# Side-chain replacements in a minibinder against a Lysobacter glyoxalase-like protein

Target, a glyoxalase-like domain-containing protein from an unclassified Lysobacter, possibly a single domain: MTQLSAAAVMFVDNVDRISAFYRGVAAMTVVHADDEHVVLEAAGFQLIVHAIRYSDAGETTTYPLREDGCIKLCLPVSDIDTARSVAVGLGGELWPPEREWQARGVRVCDGRDPEGNVFQLRQSVS

Starting minibinder, 84 residues: SRRERRERERRFFEEAFDAYLRARGREGLSGLSGYAAVAADPELQDSFFRFARRFARELGLEELISSIYRNFRRAVREAERLLQ

Modelled complex:
């Protein structure tokens, strides 16, 4: 009897770079990998990082910020400050500390991954 | 001057917040009750900050984005003090 996790599929140009980003920034673990996708997991949620079948046609070296997407990933972390330091080395960034906010015991910071997708980190603060 | 810059930042924040409430159909919540209502909910704060960042970019005022967060925190603290 296997309990399924809630999941989202993210279609990306570079599976290795994006999966490494979320592994490092959000402490996700790899639970499956093949040539077309990597399944990451944390806190009972799976992020499926999947190749875009048509993205190999061009060399994309810069990515605009995709702030108008209809879904924003919100991932728990133990320490936003550590994640901020890690994000730069993995090709993304978190917003500066003055752009954090807090309510209901949760400290929140947005950022972007290496392909310009906006995500959010959430840290419990008692 | 520093005072003029801070006043411009405060006015811009207030304009962004009022525009946000109009966009949500909540003009009746402007002022202290509006700040308190948004501050109590991390998803409403997310919604406001996303709106405000777009508002700033559309006006070519990206340099003011961080000041919106600071001014929101200031406005919330003032609202909480006045409501005690």
């Amino acid at each position: 009897m296997t309990q399924l996790s809630a999941a989202a599929v993210m279609f990306v140009d570079n599976v290795d770079r994006i999966s490494a980003f979320y592994r490092g920034v959000a402490a996700m673990t790899v639970v499956h990998a093949d040539d077309e996708h990597v399944v990451l997991e944390a806190a009972g949620f799976q992020l499926i990082v999947h190749a875009i079948r048509y993205s190999d046609a061009g060399e994309t070296t810069t990515y605009p910020l995709r702030e108008d997407g209809c879904i924003k990933l919100c991932l728990p972390v133990s320490d936003i400050d550590t994640a901020r330091s890690v994000a730069v080395g993995l090709g993304g960034e978190l917003w500066p500390p003055e752009r954090e906010w807090q309510a209901r015991g949760v400290r929140v910071c947005d950022g972007r991954d290496p392909e310009g997708n906006v995500f959010q980190l959430r840290q419990s603060v008692s | 001057s520093r005072r003029e810059r801070r006043e411009r930042e405060r006015r811009f924040f207030e304009e962004a917040f009022d525009a946000y409430l109009r966009a949500r159909g909540r003009e009746g919540l402007s002022g202290l009750s509006g700040y308190a209502a948004v501050a109590a909910d991390p998803e409403l704060q997310d919604s406001f900050f996303r709106f405000a960042r777009r508002f700033a970019r559309e006006l070519g005022l990206e340099e003011l984005i961080s000041s919106i967060y600071r001014n929101f925190r200031r406005a919330v603290r003032e609202a909480e003090r006045l409501l005690q």

The site comprised target strands bearing Trp101, Ala103, Val106, Val108, Asp110, Gln120 and Arg122, bordered by charged loops. Binder helix 3 lay across Trp101 and reached the target's Glu67, Asp68 and Lys72, while helix 4 met target residues Glu98 to Glu100. All structures and effects on binding described here were inferred by computation, and none was observed experimentally. Each variant was made from, and compared with, the best design so far, called the incumbent.

## Helix 3 and the target strands

P42I with F55Y gave a predicted gain. Binder Pro42 had rested on target Ala103 and Arg104. Ile42 kept the backbone hydrogen bond to Trp101 and packed against Trp101, Ala103, Val106, Val108 and Arg122, its branched side chain suiting this largely nonpolar patch. Binder Ala40 gained a backbone hydrogen bond to target Arg104, although salt bridges to Arg104 and Asp110 were lost. Position 55 had no steady target contact, so packing at 42 was the likelier cause. Both replacements were carried forward.

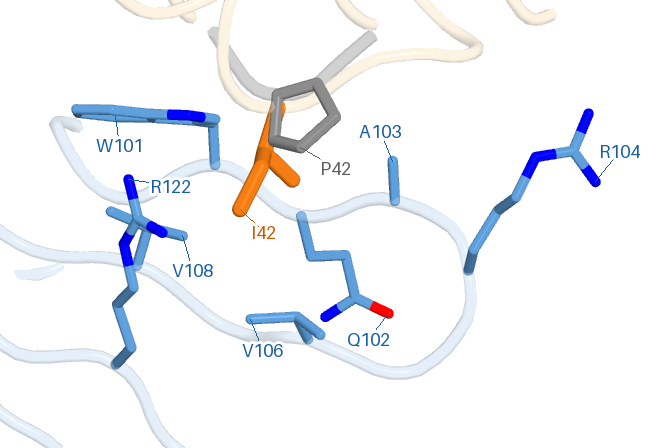
P42I near target Trp101, Ala103, Val106, Val108 and Arg122, with the old side chain gray, the new one orange and target residues blue. Only one of the repeated predictions is pictured each time, with dashes for its possible hydrogen bonds; some don't hold up in repeat predictions, and the text doesn't count them.

D46Q with R50M was predicted to impair binding severely, and no reliable pose emerged. Binder Asp46 had formed a salt bridge with target Lys72, hydrogen-bonded to Gln120 and packed on Trp101, despite the like charge of nearby Asp110. Neutral glutamine could not preserve the ion pair. Binder Arg50 had by then only grazed the target, making Asp46 the more plausible loss.

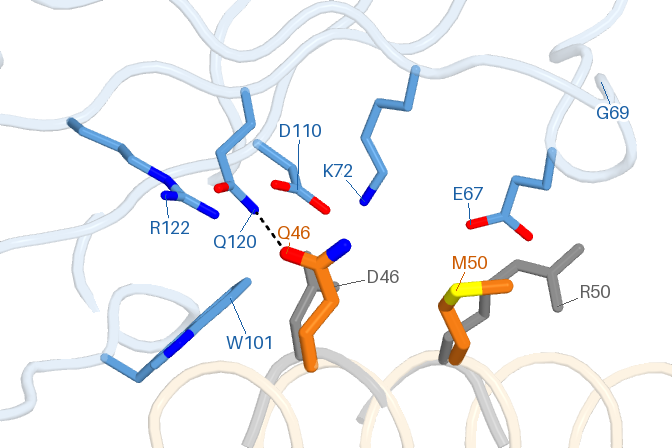
D46Q and R50M beside target Glu67, Lys72, Trp101 and Gln120.

A variant combining S33L, I42R, E43A and I65K was much less likely to bind, by the model, and could not be placed with confidence. It put a charge in the nonpolar patch, removed binder Glu43's salt bridge to target Arg122, and set lysine where Ile65 had packed against the positive target Arg99. Any of these could have hurt. Binder Ser33 had lain outside the interface.

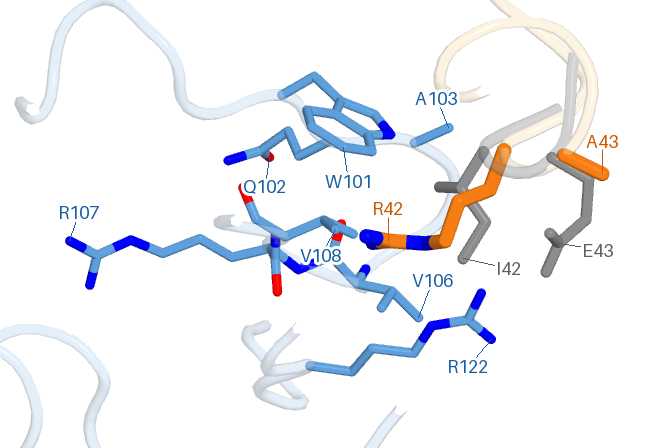
I42R and E43A overlaid on the earlier pose, near target Trp101, Val106, Val108 and Arg122.

## Contacts with the target loops

D41N with R73E produced a large predicted loss, leaving the binding geometry uncertain. Binder Asp41 had only brushed target Ala103, but Arg73 had hydrogen-bonded to the backbone of target Glu98 and Glu100. Glutamate cannot donate such bonds and would probably be repelled by that acidic loop.

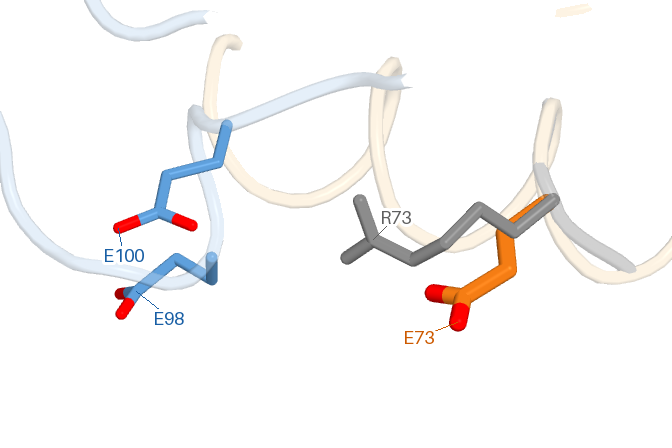
R73E overlaid on the earlier pose, beside target Glu98 and Glu100.

A39I with D46P was predicted to be very harmful, and no dependable complex was obtained. Binder Ala39 had sat at the fringe of target Gln102 and Ala103. Proline at 46 removed the carboxylate that engaged target Lys72 and Gln120, and may also have distorted helix 3, since proline lacks a backbone amide hydrogen.

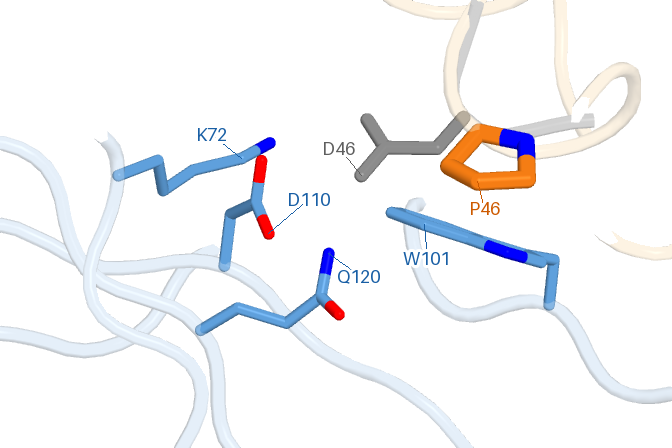
D46P overlaid on the earlier pose, near target Lys72, Trp101, Asp110 and Gln120.

The variant carrying R50V and R57I was expected to be a much weaker binder. Binder Arg57's salt bridge to target Glu67 gave way to a glancing isoleucine contact, and Val50 scarcely reached target Lys72. Binder Ile42 also lost its packing on target Trp101 and Arg122. Removing positive charge opposite the acidic loop may have loosened helix 3 along its length.

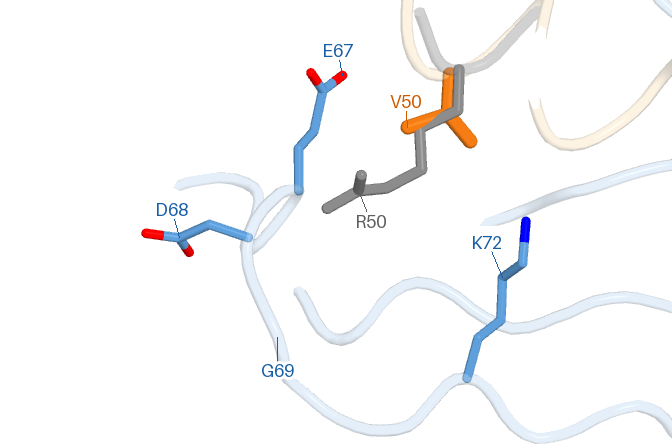
R50V near target Glu67, Asp68, Gly69 and Lys72.

A40M with V76A was predicted to improve binding, and this variant became the incumbent. Binder Met40 kept the hydrogen bond to target Arg104, a backbone interaction that required no particular side chain. Neither valine nor alanine at 76 steadily touched the target. The contacts did not explain the gain.

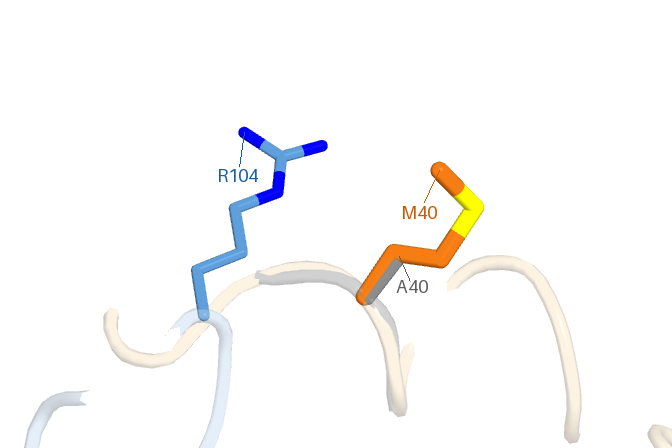
A40M beside target Arg104.

## Helix 4 and the Glu98 to Glu100 segment

R70F with R73Y brought a large predicted loss, with no credible pose. In the incumbent, binder Arg70 formed a salt bridge with target Glu98, and Arg73 bonded to the loop backbone. Two bulky, neutral rings probably matched this acidic surface poorly.

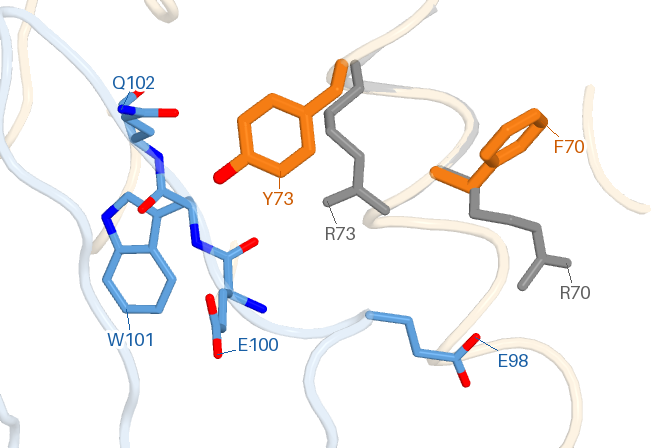
R70F and R73Y overlaid on the earlier pose, near target Glu98, Glu100 and Trp101.

R53Q with Y69L left the design far less likely to bind, by the model, and its position unresolved. Binder Arg53 had paired with target Glu67, and Tyr69 had packed against target Arg99. Glutamine lacked the charge for the first interaction and leucine the flat aromatic face for the second. Their separate costs were unknown.

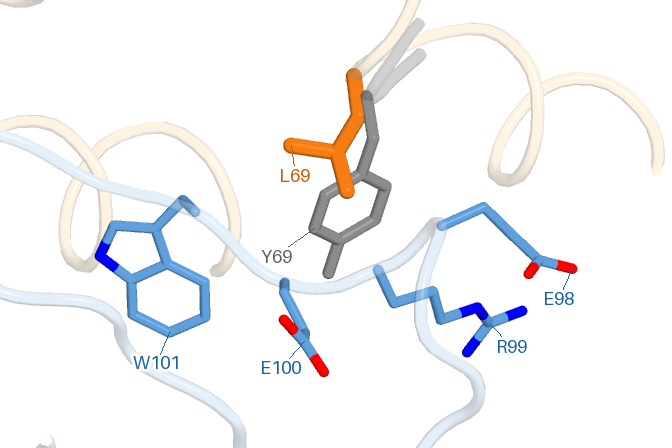
Y69L beside target Glu98, Arg99, Glu100 and Trp101.

A39S with R73A was predicted to impair binding greatly, and no trustworthy pose was found. Serine was a small change at the interface's edge, whereas alanine at 73 removed the groups that bonded to the backbone of target Glu98 and Glu100. Because alanine adds neither bulk nor charge, this suggested that Arg73's interactions were themselves valuable.

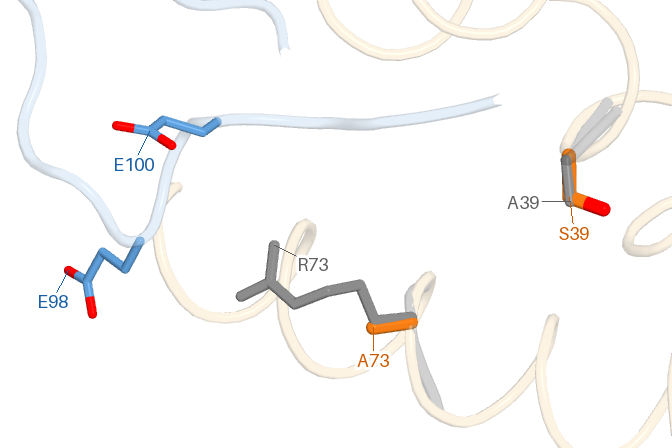
R73A and A39S overlaid on the earlier pose, with target Glu98 and Glu100.

S66E with R70H was also predicted to be very harmful, yielding no well-defined complex. Binder Ser66 had packed on target Glu98 and hydrogen-bonded to it and Arg99. The variant introduced a larger, negative side chain there while removing Arg70's salt bridge, so crowding or repulsion near Glu98 was plausible.

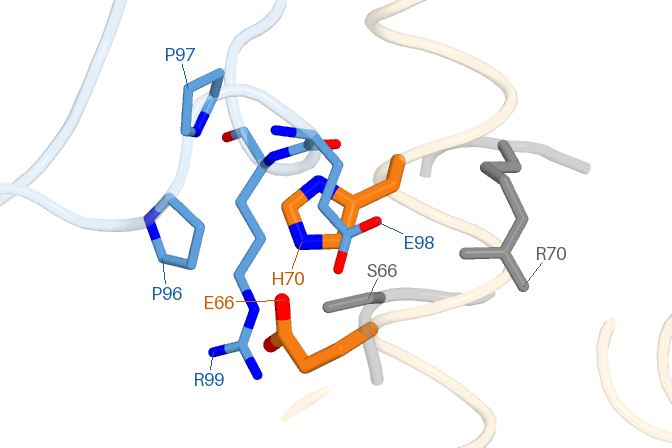
S66E and R70H overlaid on the earlier pose, near target Pro97, Glu98 and Arg99.

With M40H and R73L, the design was expected to be a far weaker binder. Binder His40 retained the backbone bond to target Arg104 and added another hydrogen bond to it. Nonpolar Leu73, however, made no steady target contact. The lost bonds to the Glu98 and Glu100 backbone apparently outweighed any benefit at 40.

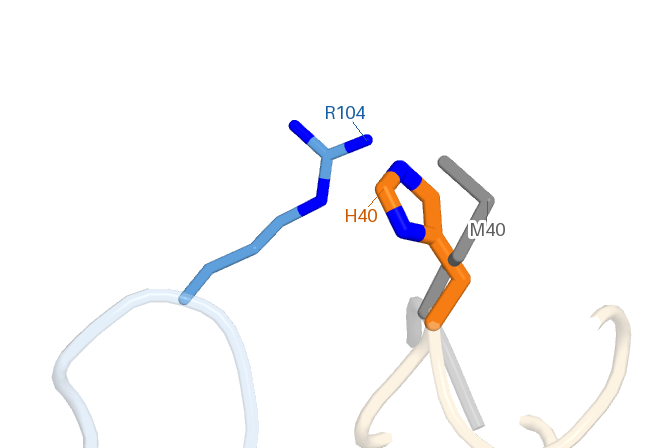
M40H beside target Arg104.

## Either side of target Trp101

E4R with E43D gave a predicted gain, and both replacements were kept. Binder Asp43 preserved the salt bridge to target Arg122 with a shorter side chain, while position 4 in helix 1 stayed clear of the target. A less flexible ion pair may have helped, but the unchanged contacts left the reason open.

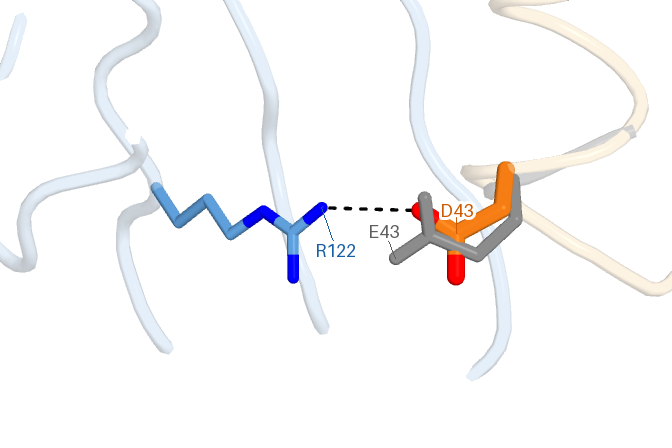
E43D beside target Arg122.

The combination of S33P, L59R, R70V and R73K was predicted to be helpful and became the incumbent. Binder Lys73, still a long, positive donor, kept the hydrogen bonds to the backbone of target Glu98 and Glu100. Val70 gave up the salt bridge to Glu98, and binder Ser66 lost its hydrogen bond to that residue, so neither interaction was essential. Positions 33 and 59 made no steady target contact. No new contact accounted for the improvement.

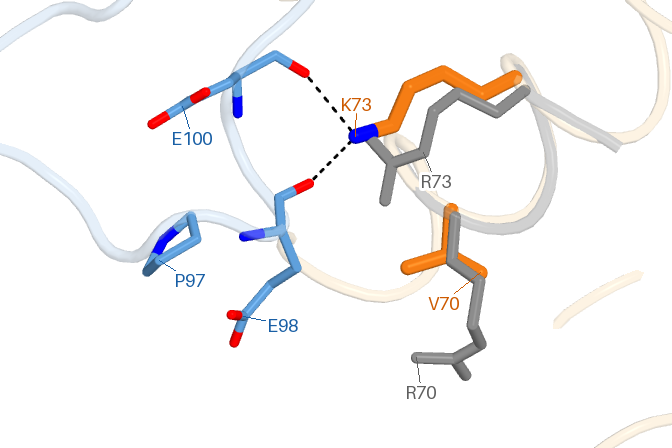
R73K and R70V near target Pro97, Glu98 and Glu100.

D43H with I65S was predicted to impair binding. Binder His43 barely reached target Arg122, where aspartate had formed a salt bridge, and the small Ser65 lost most of isoleucine's contact with target Arg99. Binder Arg53 also came near Arg99, a like charge. Each change could have contributed.

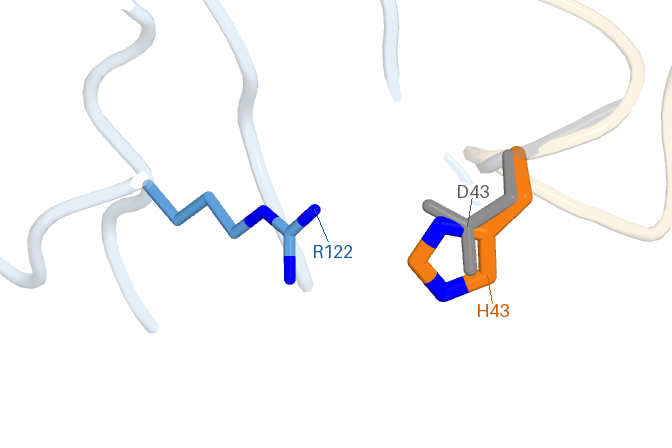
D43H beside target Arg122.

Q45A with V70L led to a large predicted loss. Binder Gln45 had packed on target Trp101 and hydrogen-bonded to the backbone of Gln102, whereas alanine only skimmed Trp101. Binder Ile42 also lost its packing on target Trp101 and Arg122. Leu70 gained packing on target Glu98, so the damage seemed more likely to stem from position 45.

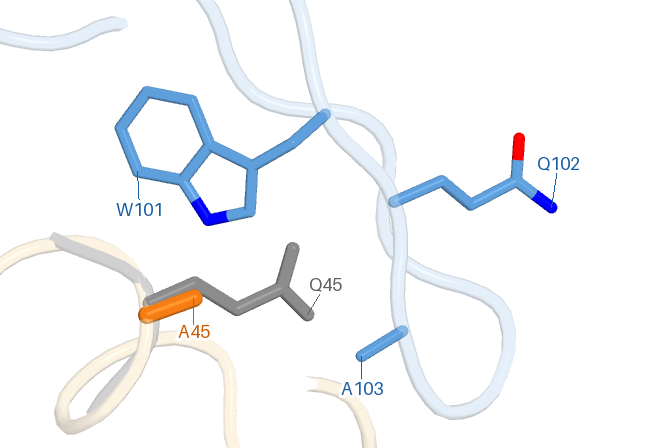
Q45A near target Trp101, Gln102 and Ala103.

M40A with I42P, which restored two starting residues, was expected to give a weaker binder. Both backbone hydrogen bonds survived, and binder Asp41 regained its salt bridge to target Arg104. Pro42, however, no longer packed on target Trp101, Val106, Val108 or Arg122. This supported the value of filling the nonpolar patch, without isolating position 42.

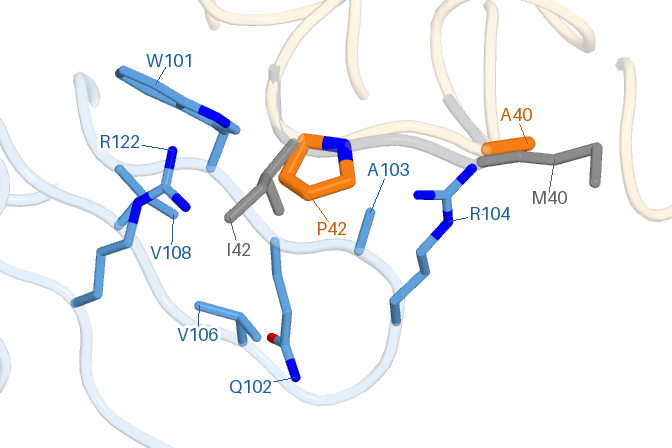
I42P and M40A near target Trp101, Ala103, Arg104, Val106 and Val108.

Y69Q with K73H was predicted to be very harmful. Binder Gln69 still packed on target Arg99 and bonded to its backbone, but lost tyrosine's contact with Trp101. Binder His73 touched Trp101 and kept the Glu100 backbone bond, but not that to Glu98. Binder Ile65 and Ser66 lost their contacts with target Arg99, and binder Arg53 approached its positive charge, suggesting a poorer fit along helix 4.

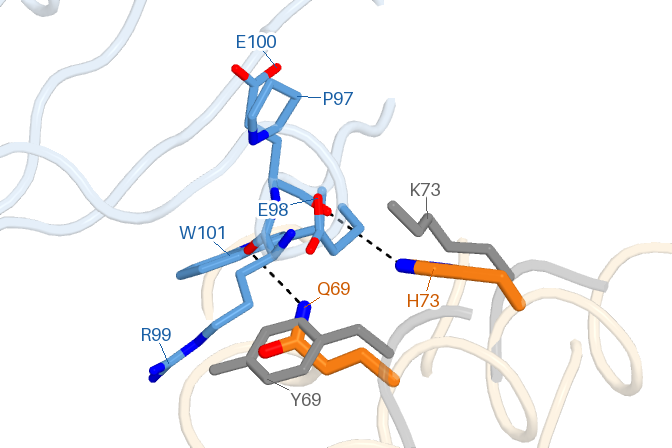
Y69Q and K73H beside target Glu98, Arg99, Glu100 and Trp101.

## The resulting interface

The best design carried E4R, S33P, A40M, P42I, E43D, F55Y, L59R, R70V, R73K and V76A. It had a confidently modelled interface and was expected to be a much stronger binder than the start.

Final sequence: SRRRRRERERRFFEEAFDAYLRARGREGLSGLPGYAAVAMDIDLQDSFFRFARRYARERGLEELISSIYVNFKRAAREAERLLQ

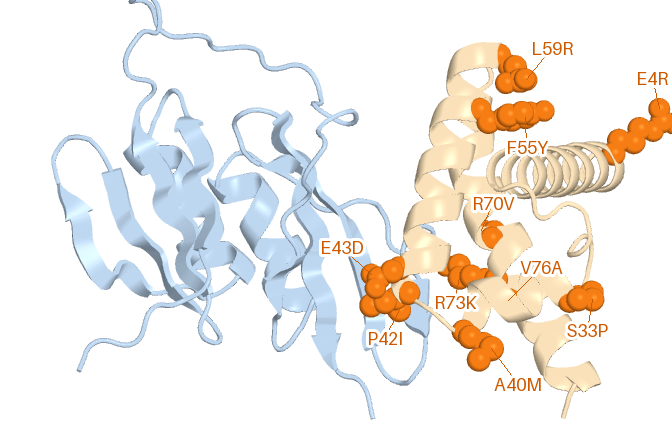
The final complex, with the target pale blue, the binder pale orange and side chains differing from the start as orange spheres.

Because replacements always came in groups, individual preferences remained inferences. The predictions favored enclosing target Trp101 with a branched hydrophobic residue at binder position 42, glutamine at 45, and the aromatic Phe49 and Tyr69, although Phe49 was never varied. Around this core, they favored acids at binder positions 43 and 46, facing target Arg122 and Lys72, and arginines at 53 and 57, facing target Glu67. Binder Arg54, also never varied, paired with target Asp68.

On helix 4, the predictions favored Ile65 and a small, polar Ser66 against target Arg99, and lysine or arginine at 73 to bond with the target's Glu98 and Glu100 backbone. Binder position 70 needed no positive charge, and position 40 acted mainly through its backbone. The changes to avoid, by the model, were neutral or acidic residues at 73, loss of the helix 3 salt bridges to target Glu67, Lys72 and Arg122, and smaller side chains around Trp101.